# Shaping an antibody against a DUF1918 protein

A loop histidine, flanked by aspartate and glycine, marks our site on a DUF1918 domain-containing protein from Micrococcaceae. Both chains of the starting antibody Fv meet it. Every structure and binding change here is a computational prediction, not an observation.

Target: MPVDKNTVVHSCHELTAGDEIVARSMGSLVHRGRVAERVPDHGLFWIMDELSGGRRLLDMSDLEIVRVPSAAIPANTNTEQTAD

Starting antibody: VH: QVQLQQSDAELVKPGASVKISCKASGYDFSRSYMHWAKQKPEQGLEWIGYINAYNGNTKYNEKFKGKATLTADKSSSTAYMQLNSLTSEDSAVYFCKRGALPHWGQGTTLTVSS VL: DIQMTQSPASLSVSVGETVTITCRASENIGGVLAWYQQKQGKSPQLLVYAASTLADGVPSRFSGSGSGTQYSLKINSLQSEDFGSYYCQHAYSIPATFGGGTRLEIK

Folding the sequences together gives this model.
Amino acid sequence: MPVDKNTVVHSCHELTAGDEIVARSMGSLVHRGRVAERVPDHGLFWIMDELSGGRRLLDMSDLEIVRVPSAAIPANTNTEQTAD
Amino acid sequence: QVQLQQSDAELVKPGASVKISCKASGYDFSRSYMHWAKQKPEQGLEWIGYINAYNGNTKYNEKFKGKATLTADKSSSTAYMQLNSLTSEDSAVYFCKRGALPHWGQGTTLTVSS
Amino acid sequence: DIQMTQSPASLSVSVGETVTITCRASENIGGVLAWYQQKQGKSPQLLVYAASTLADGVPSRFSGSGSGTQYSLKINSLQSEDFGSYYCQHAYSIPATFGGGTRLEIK
Repeated sequence: MPVDKNTVVHSCHELTAGDEIVARSMGSLVHRGRVAERVPDHGLFWIMDELSGGRRLLDMSDLEIVRVPSAAIPANTNTEQTAD
Repeated sequence: QVQLQQSDAELVKPGASVKISCKASGYDFSRSYMHWAKQKPEQGLEWIGYINAYNGNTKYNEKFKGKATLTADKSSSTAYMQLNSLTSEDSAVYFCKRGALPHWGQGTTLTVSS
Repeated sequence: DIQMTQSPASLSVSVGETVTITCRASENIGGVLAWYQQKQGKSPQLLVYAASTLADGVPSRFSGSGSGTQYSLKINSLQSEDFGSYYCQHAYSIPATFGGGTRLEIK
């Protein structure tokens, strides 16, 4: 589900396929993309990386994950549309 | 700098319990998963399980359920693994590891000797 | 449990040669695979994750490839510091099983 405000995500269970996220390391933005799938309970998840268009595996252990509003981003990935 | 400092080597008798510590520094421990692995001398690695330090949730390799108990203390940024009912098969080096990234502890050698 | 079959178990090669180590998963692991190097008496060090993503600071002579159930680590132009043990591990499901390891010896 799209959100109206930036939300810091603390667990993979808070993410849903289609969520738009930015990842920060030590305060700096390092990745941006749309959640494609979660890896079961390992704190890992795939995004479709906005810059490359390819899949990137992120580890929540080392990154601050922020869910951001998706209103300005068309739903044009190869992943499933939101699971509503 | 990220560091994982494990407790010193242990020599224990069969049937005893031991608690190995892994003190983290250089990152936000409370947002991280801590994994544990076992390596017998000159042998391969076995994944034991993890703890999510944010919420305390754990997952275990079925082989280690009942043998290992994982806990975390946010206030000291320290993860713990308790091993119970020790036998000679538990003699190994045990590593803590931060998530999927390259930060492993130095290892703790456990020797169980009758 | 997903079994990781790693081969060869050991290998003796000369500096400058090219080496390929393989891991086969008993089920599709979706590219959620890491390669580690372990020097004797040391902790494992990450080389590759997500099957083909080189970890920071790892020399470009290392590369990973594969998908589904078949994965490989390749070392081009092998250096004397590359000897040691190599392990694959999946993190696709519980438990996160390691391969049996490959001991790489330099002639």

HC and LC mark the antibody's heavy- and light-chain residues, numbered sequentially along each chain. The starting antibody is our first running best.

## HC p.Tyr33Val, p.Tyr54Trp and p.Leu101Tyr

Problem: Do HC p.Tyr33Val, p.Tyr54Trp and p.Leu101Tyr improve complementarity?

Solution: No, predicted binding worsens. Originally, HC Tyr33 meets target Gly43 and Ser61, HC Tyr54 rests against target His10, and HC Leu101 against target Asp62. The mutant cannot be placed reliably, and we cannot single out a culprit.

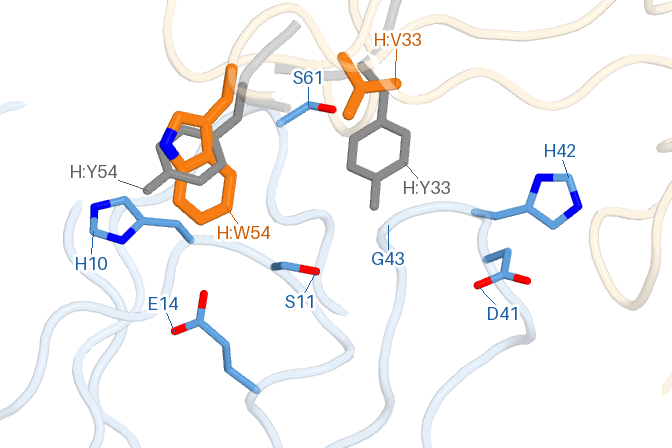
HC p.Tyr33Val and p.Tyr54Trp are overlaid on the earlier pose near target His10, Gly43 and Ser61, with old side chains gray, new ones orange and target residues blue. Here and below, any dashes link polar atoms that lie close in one sampled model; the text follows the consensus of the predictions, so the two can differ.

## HC p.Tyr54Arg and LC p.Ala91Pro

Problem: Do HC p.Tyr54Arg and LC p.Ala91Pro weaken or strengthen the grip?

Solution: They weaken the predicted grip. Arginine replaces the ring against target His10, while proline may constrain a loop that grazes target Val39, His42 and Leu44. Without a dependable pose, either could be responsible.

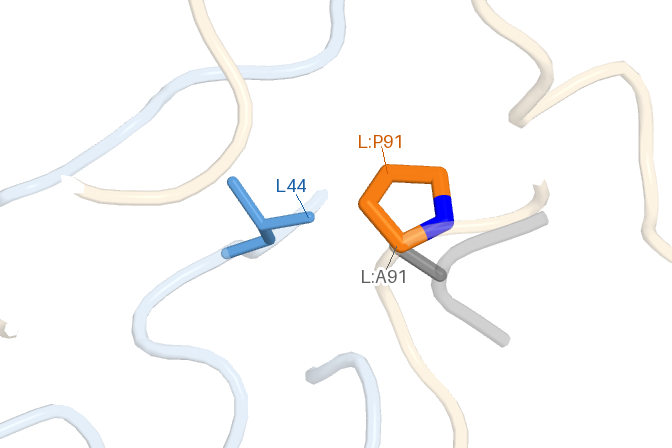
LC p.Ala91Pro is overlaid on the earlier pose beside target Leu44.

## HC p.Arg31His, p.Tyr33His and p.Tyr54Gln

Problem: Can we regard HC p.Arg31His, p.Tyr33His and p.Tyr54Gln as beneficial?

Solution: No, they are predicted to be detrimental. HC Arg31 only skims the surface, whereas the tyrosines lie against target Gly43 and His10. Losing their packing is a plausible cost, though the new contacts are uncertain.

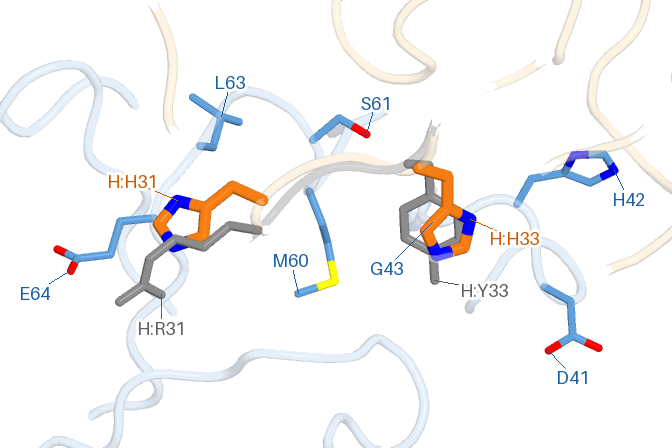
HC p.Arg31His and p.Tyr33His are overlaid on the earlier pose near target Gly43, Ser61 and Glu64.

## HC p.Arg98Ile

Problem: With HC p.Arg98Ile, would the antibody hold on more firmly?

Solution: No, less firmly, as modelled. This CDR-H3 arginine forms a salt bridge with target Asp62 and a hydrogen bond to the backbone of target Ser61. No clear pose emerges, but an isoleucine side chain can supply neither bond, which probably explains the loss.

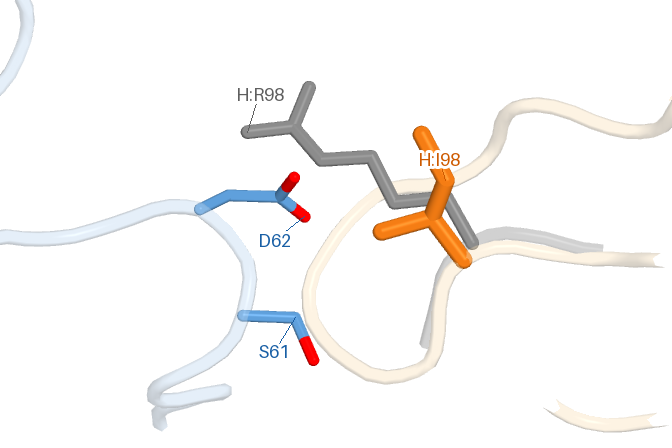
HC p.Arg98Ile is overlaid on the earlier pose beside target Ser61 and Asp62.

## LC p.Gly31Asp

Problem: Would LC p.Gly31Asp make the binder better?

Solution: Probably, yes; predicted binding improves. Glycine in CDR-L1 hardly reaches target Trp46. Aspartate lies against that ring and forms a salt bridge with target Arg55, so added packing and complementary charge likely both help. This mutant becomes the running best.

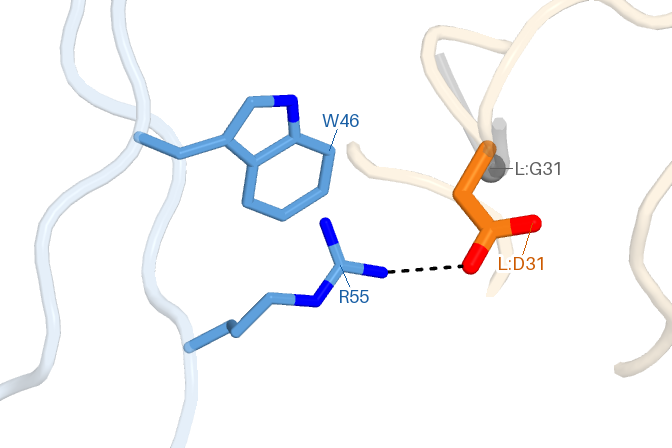
LC p.Gly31Asp appears with target Trp46 and Arg55.

## HC p.Tyr33Val and LC p.Gly30Tyr

Problem: Are HC p.Tyr33Val and LC p.Gly30Tyr likely to make the binder stickier?

Solution: No, it is predicted to be far less sticky. Valine may be too short to replace tyrosine against target His42 and Gly43, and the new LC ring may crowd target Trp46 and Arg55. We have no trustworthy pose to decide.

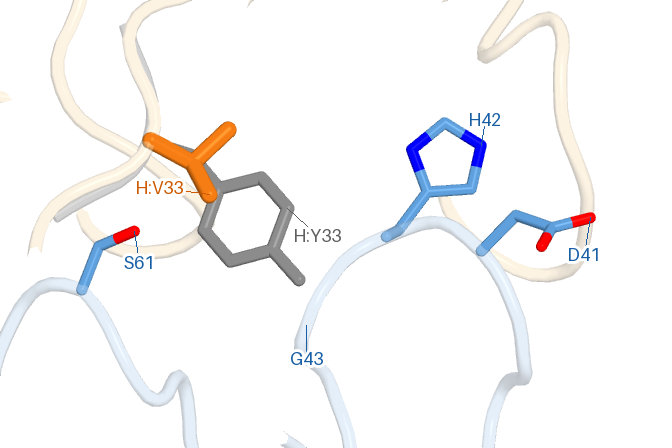
HC p.Tyr33Val is overlaid on the earlier pose near target His42, Gly43 and Ser61.

## HC p.Tyr33His, HC p.Tyr50Ile and LC p.Asp31Arg

Problem: Do HC p.Tyr33His, HC p.Tyr50Ile and LC p.Asp31Arg improve the fit?

Solution: No, computed binding worsens. Both tyrosines contact the target's His42 loop, and LC Asp31 pairs with target Arg55. Reversing that charge could turn attraction into repulsion, but the pose is unresolved and the effects are entangled.

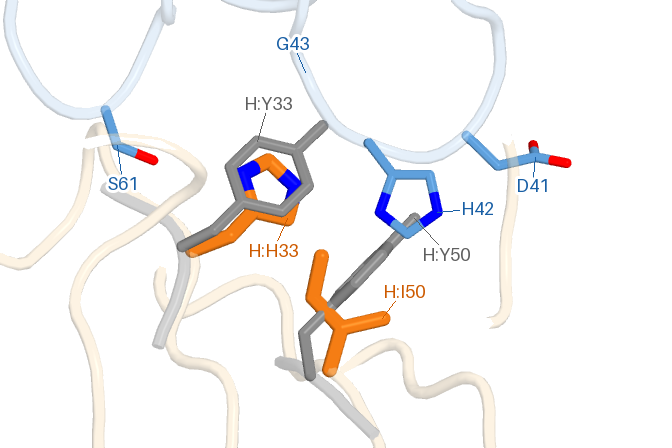
HC p.Tyr33His and p.Tyr50Ile are overlaid on the earlier pose near target Asp41, His42 and Gly43.

## HC p.Tyr54Arg

Problem: Does HC p.Tyr54Arg alone loosen or tighten the grip?

Solution: It greatly loosens the predicted grip. The CDR-H2 tyrosine leans on target His10, and flexible, charged arginine seems a poor substitute for its flat ring. Where the arginine settles is uncertain, but this time the mutation is isolated.

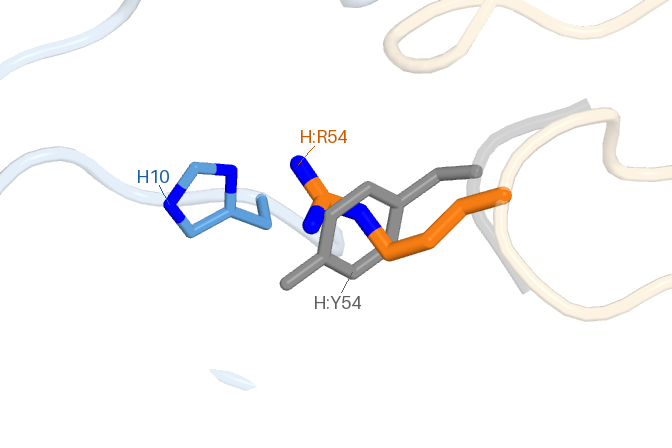
HC p.Tyr54Arg is overlaid on the earlier pose beside target His10.

## LC p.Ser93Thr

Problem: Can LC p.Ser93Thr be considered beneficial for engagement?

Solution: No, it is predicted to be inconsequential. Both residues hydrogen-bond to target His42 through their backbone, which an extra methyl group need not disturb. HC Tyr50 loses its packing against that histidine without evident cost. We keep serine.

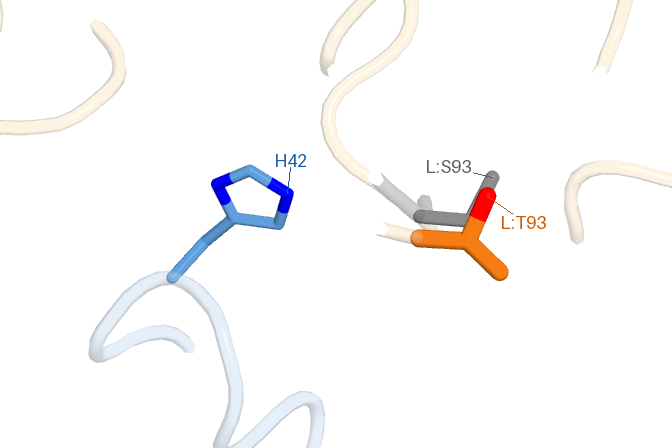
LC p.Ser93Thr appears beside target His42.

## HC p.Asp28Tyr, p.Tyr33Arg and p.Pro102Ser

Problem: Given HC p.Asp28Tyr, p.Tyr33Arg and p.Pro102Ser, would the antibody hold more firmly?

Solution: Yes, far more firmly in the prediction. HC Tyr28 meets target Met26, where aspartate had no stable contact. HC Ser102 hydrogen-bonds to target Asp62, which proline only brushed. HC Arg33 keeps the packing against target His42 and the backbone bond to target Ser61, but leaves target Gly43.

Elsewhere, HC Ala100 gains target His42 and LC Val32 gains target Val39, while HC Tyr50 loses its packing and HC Arg98 its bond to target Ser61. No single mutation can claim the credit, and all three enter the running best.

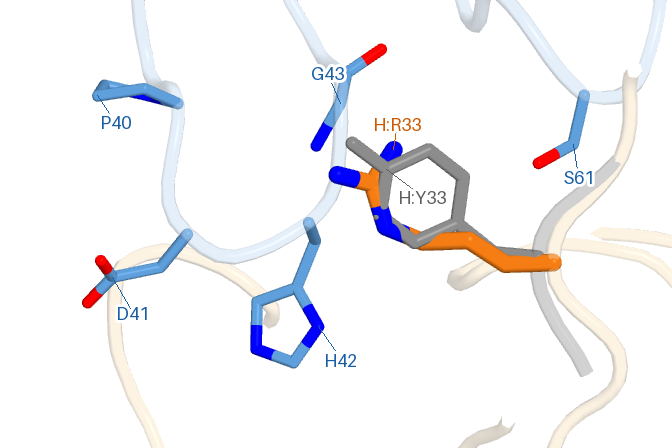
HC p.Tyr33Arg appears with target Asp41, His42, Gly43 and Ser61.

## LC p.Tyr92Leu

Problem: Would LC p.Tyr92Leu make a better binder?

Solution: Probably not; predicted binding looks unchanged. Either side chain merely grazes target Val39, Asp41 and His42, so little seems at stake at this CDR-L3 position. Tyrosine stays.

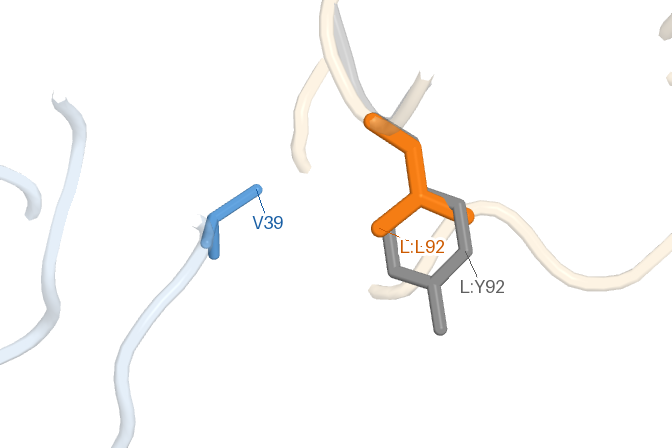
LC p.Tyr92Leu appears beside target Val39.

## HC p.Gly26Ser and p.Tyr50Ile

Problem: Are HC p.Gly26Ser and p.Tyr50Ile likely to make the antibody stickier?

Solution: Yes, it is expected to be stickier. The mutated residues' own contacts do not explain why: serine gives up a glancing touch on target Met26, and isoleucine loses the hydrogen bond to target Asp41's backbone.

Perhaps CDR-H1 resettles. HC Tyr27 gains packing and a hydrogen bond with target Met26, HC Arg31 trades its salt bridge with target Glu64 for packing against target Met60, and HC Ser32 releases target Ser61. Both mutations join the running best.

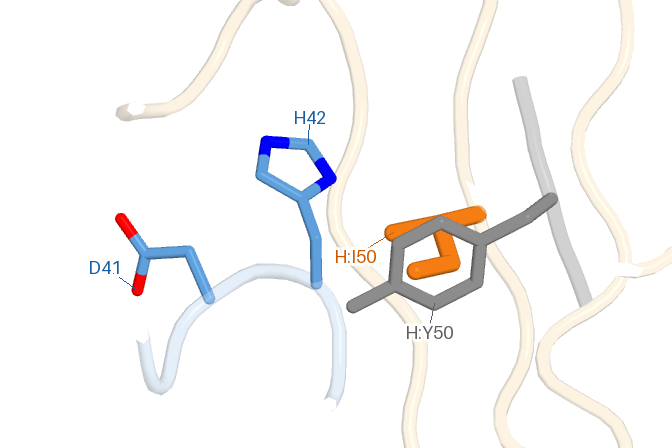
HC p.Tyr50Ile appears with target Asp41 and His42.

## HC p.Gly99Tyr and LC p.Gly30Ala

Problem: Do HC p.Gly99Tyr and LC p.Gly30Ala improve complementarity?

Solution: No, modelled binding is essentially unchanged. Where glycine made little contact, HC Tyr99 covers target Asp59, Ser61 and Asp62, hydrogen-bonding to the last. LC position 30 still only skims target Trp46. Other contacts come and go, and losses such as HC Tyr27's bond to target Met26 may offset the gains. Neither mutation is kept.

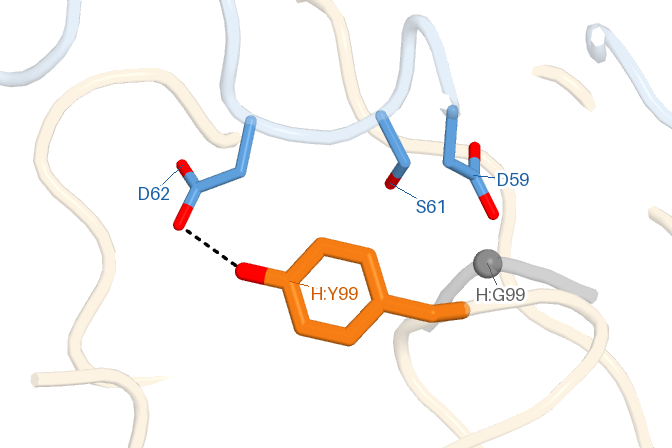
HC p.Gly99Tyr appears with target Asp59, Ser61 and Asp62.

## LC p.Gly30Lys and p.Tyr92Leu

Problem: Do LC p.Gly30Lys and p.Tyr92Leu weaken or strengthen the hold?

Solution: Neither; the predicted hold is about the same. Lysine replaces a faint contact with target Trp46 by a salt bridge to target Glu37, LC position 92 stays peripheral, and HC Leu101 gains target Leu44. The bridge may only repay the cost of taking its charges out of water. The running best stands.

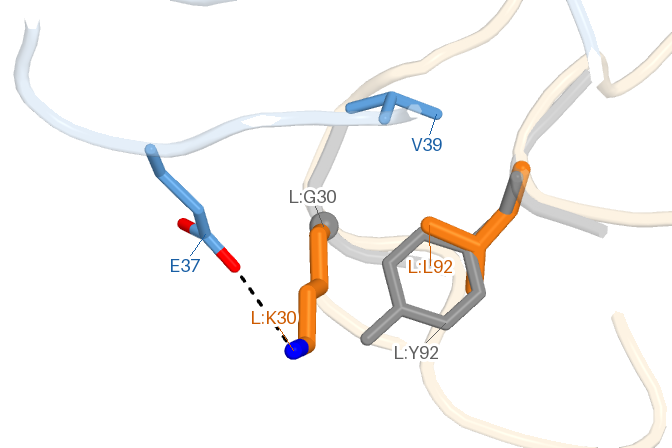
LC p.Gly30Lys and p.Tyr92Leu appear with target Glu37 and Val39.

## LC p.Tyr49Ser

Problem: Can we call LC p.Tyr49Ser beneficial?

Solution: No, its computed effect is negligible. This framework tyrosine scarcely reaches target Leu57, and serine makes no lasting contact, so apparently little is lost. We retain tyrosine.

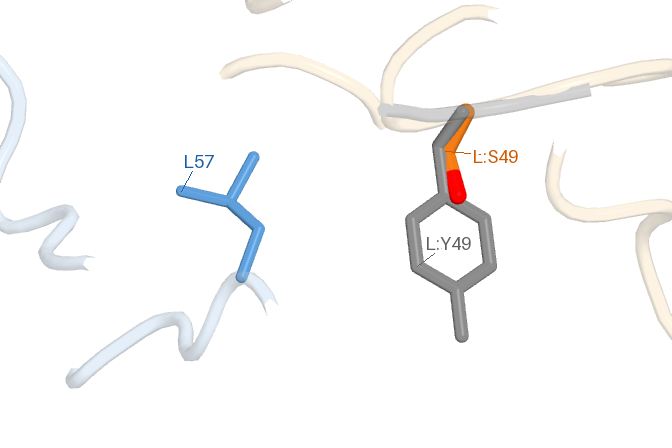
LC p.Tyr49Ser appears beside target Leu57.

## HC p.Gly99Tyr, HC p.Ala100His and LC p.Ala96Leu

Problem: With HC p.Gly99Tyr, HC p.Ala100His and LC p.Ala96Leu, would the binder hold more firmly?

Solution: No, far less firmly, by prediction. HC Ala100 nestles against target His42 and Leu44, its backbone bonding to target Asp59, while LC Ala96 brushes target His42. Since HC Tyr99 was tolerated earlier, crowding from the enlarged alanine positions is plausible, though no reliable pose confirms it.

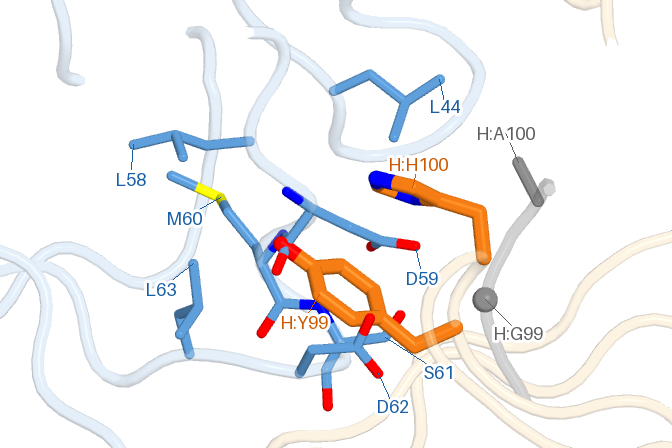
HC p.Gly99Tyr and p.Ala100His are overlaid on the earlier pose near target Leu44, Asp59 and Asp62.

## What does this target want?

The overall best carries LC p.Gly31Asp with HC p.Gly26Ser, p.Asp28Tyr, p.Tyr33Arg, p.Tyr50Ile and p.Pro102Ser. It is predicted to bind far better than the start, with a confidently modelled interface.

Final antibody: VH: QVQLQQSDAELVKPGASVKISCKASSYYFSRSRMHWAKQKPEQGLEWIGIINAYNGNTKYNEKFKGKATLTADKSSSTAYMQLNSLTSEDSAVYFCKRGALSHWGQGTTLTVSS VL: DIQMTQSPASLSVSVGETVTITCRASENIGDVLAWYQQKQGKSPQLLVYAASTLADGVPSRFSGSGSGTQYSLKINSLQSEDFGSYYCQHAYSIPATFGGGTRLEIK

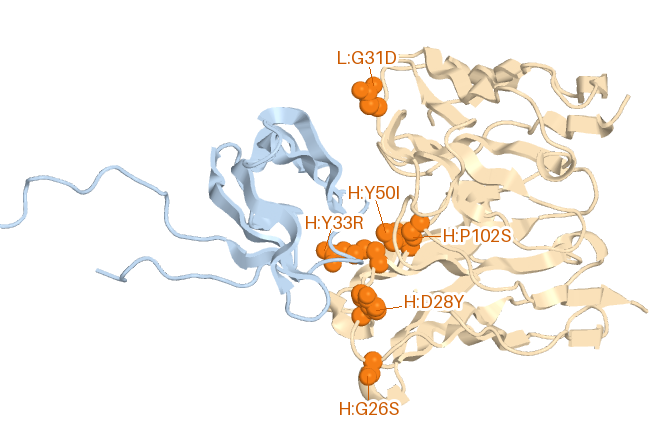
The final complex shows the target in pale blue, the antibody in pale orange and the changed side chains as orange spheres.

The predictions favor a positive HC Arg98 opposite target Asp62, a negative LC Asp31 beside target Arg55 and Trp46, and an aromatic HC Tyr54 against target His10. Single mutations support each choice.

Target His42 is surrounded by HC His35, Trp47 and Ala100 and LC Ala91, Ser93 and Ile94, while the small, nonpolar LC Val32 and Ala50 meet target Trp46. In the final model, HC Tyr27 holds target Met26, HC Tyr28 now lies against target Asp62, and HC Arg33 reaches target His10, Met60 and Ser61. The retained HC mutations are supported only in groups.

The predictions argue against removing HC Tyr54 or Arg98. More tentatively, they disfavor valine or histidine at HC 33, a positive charge at LC 31, and enlarging HC 100 and LC 96 together. The substitutions tried at LC 49, 92 and 93 offer little, and an added contact does not by itself ensure better predicted binding.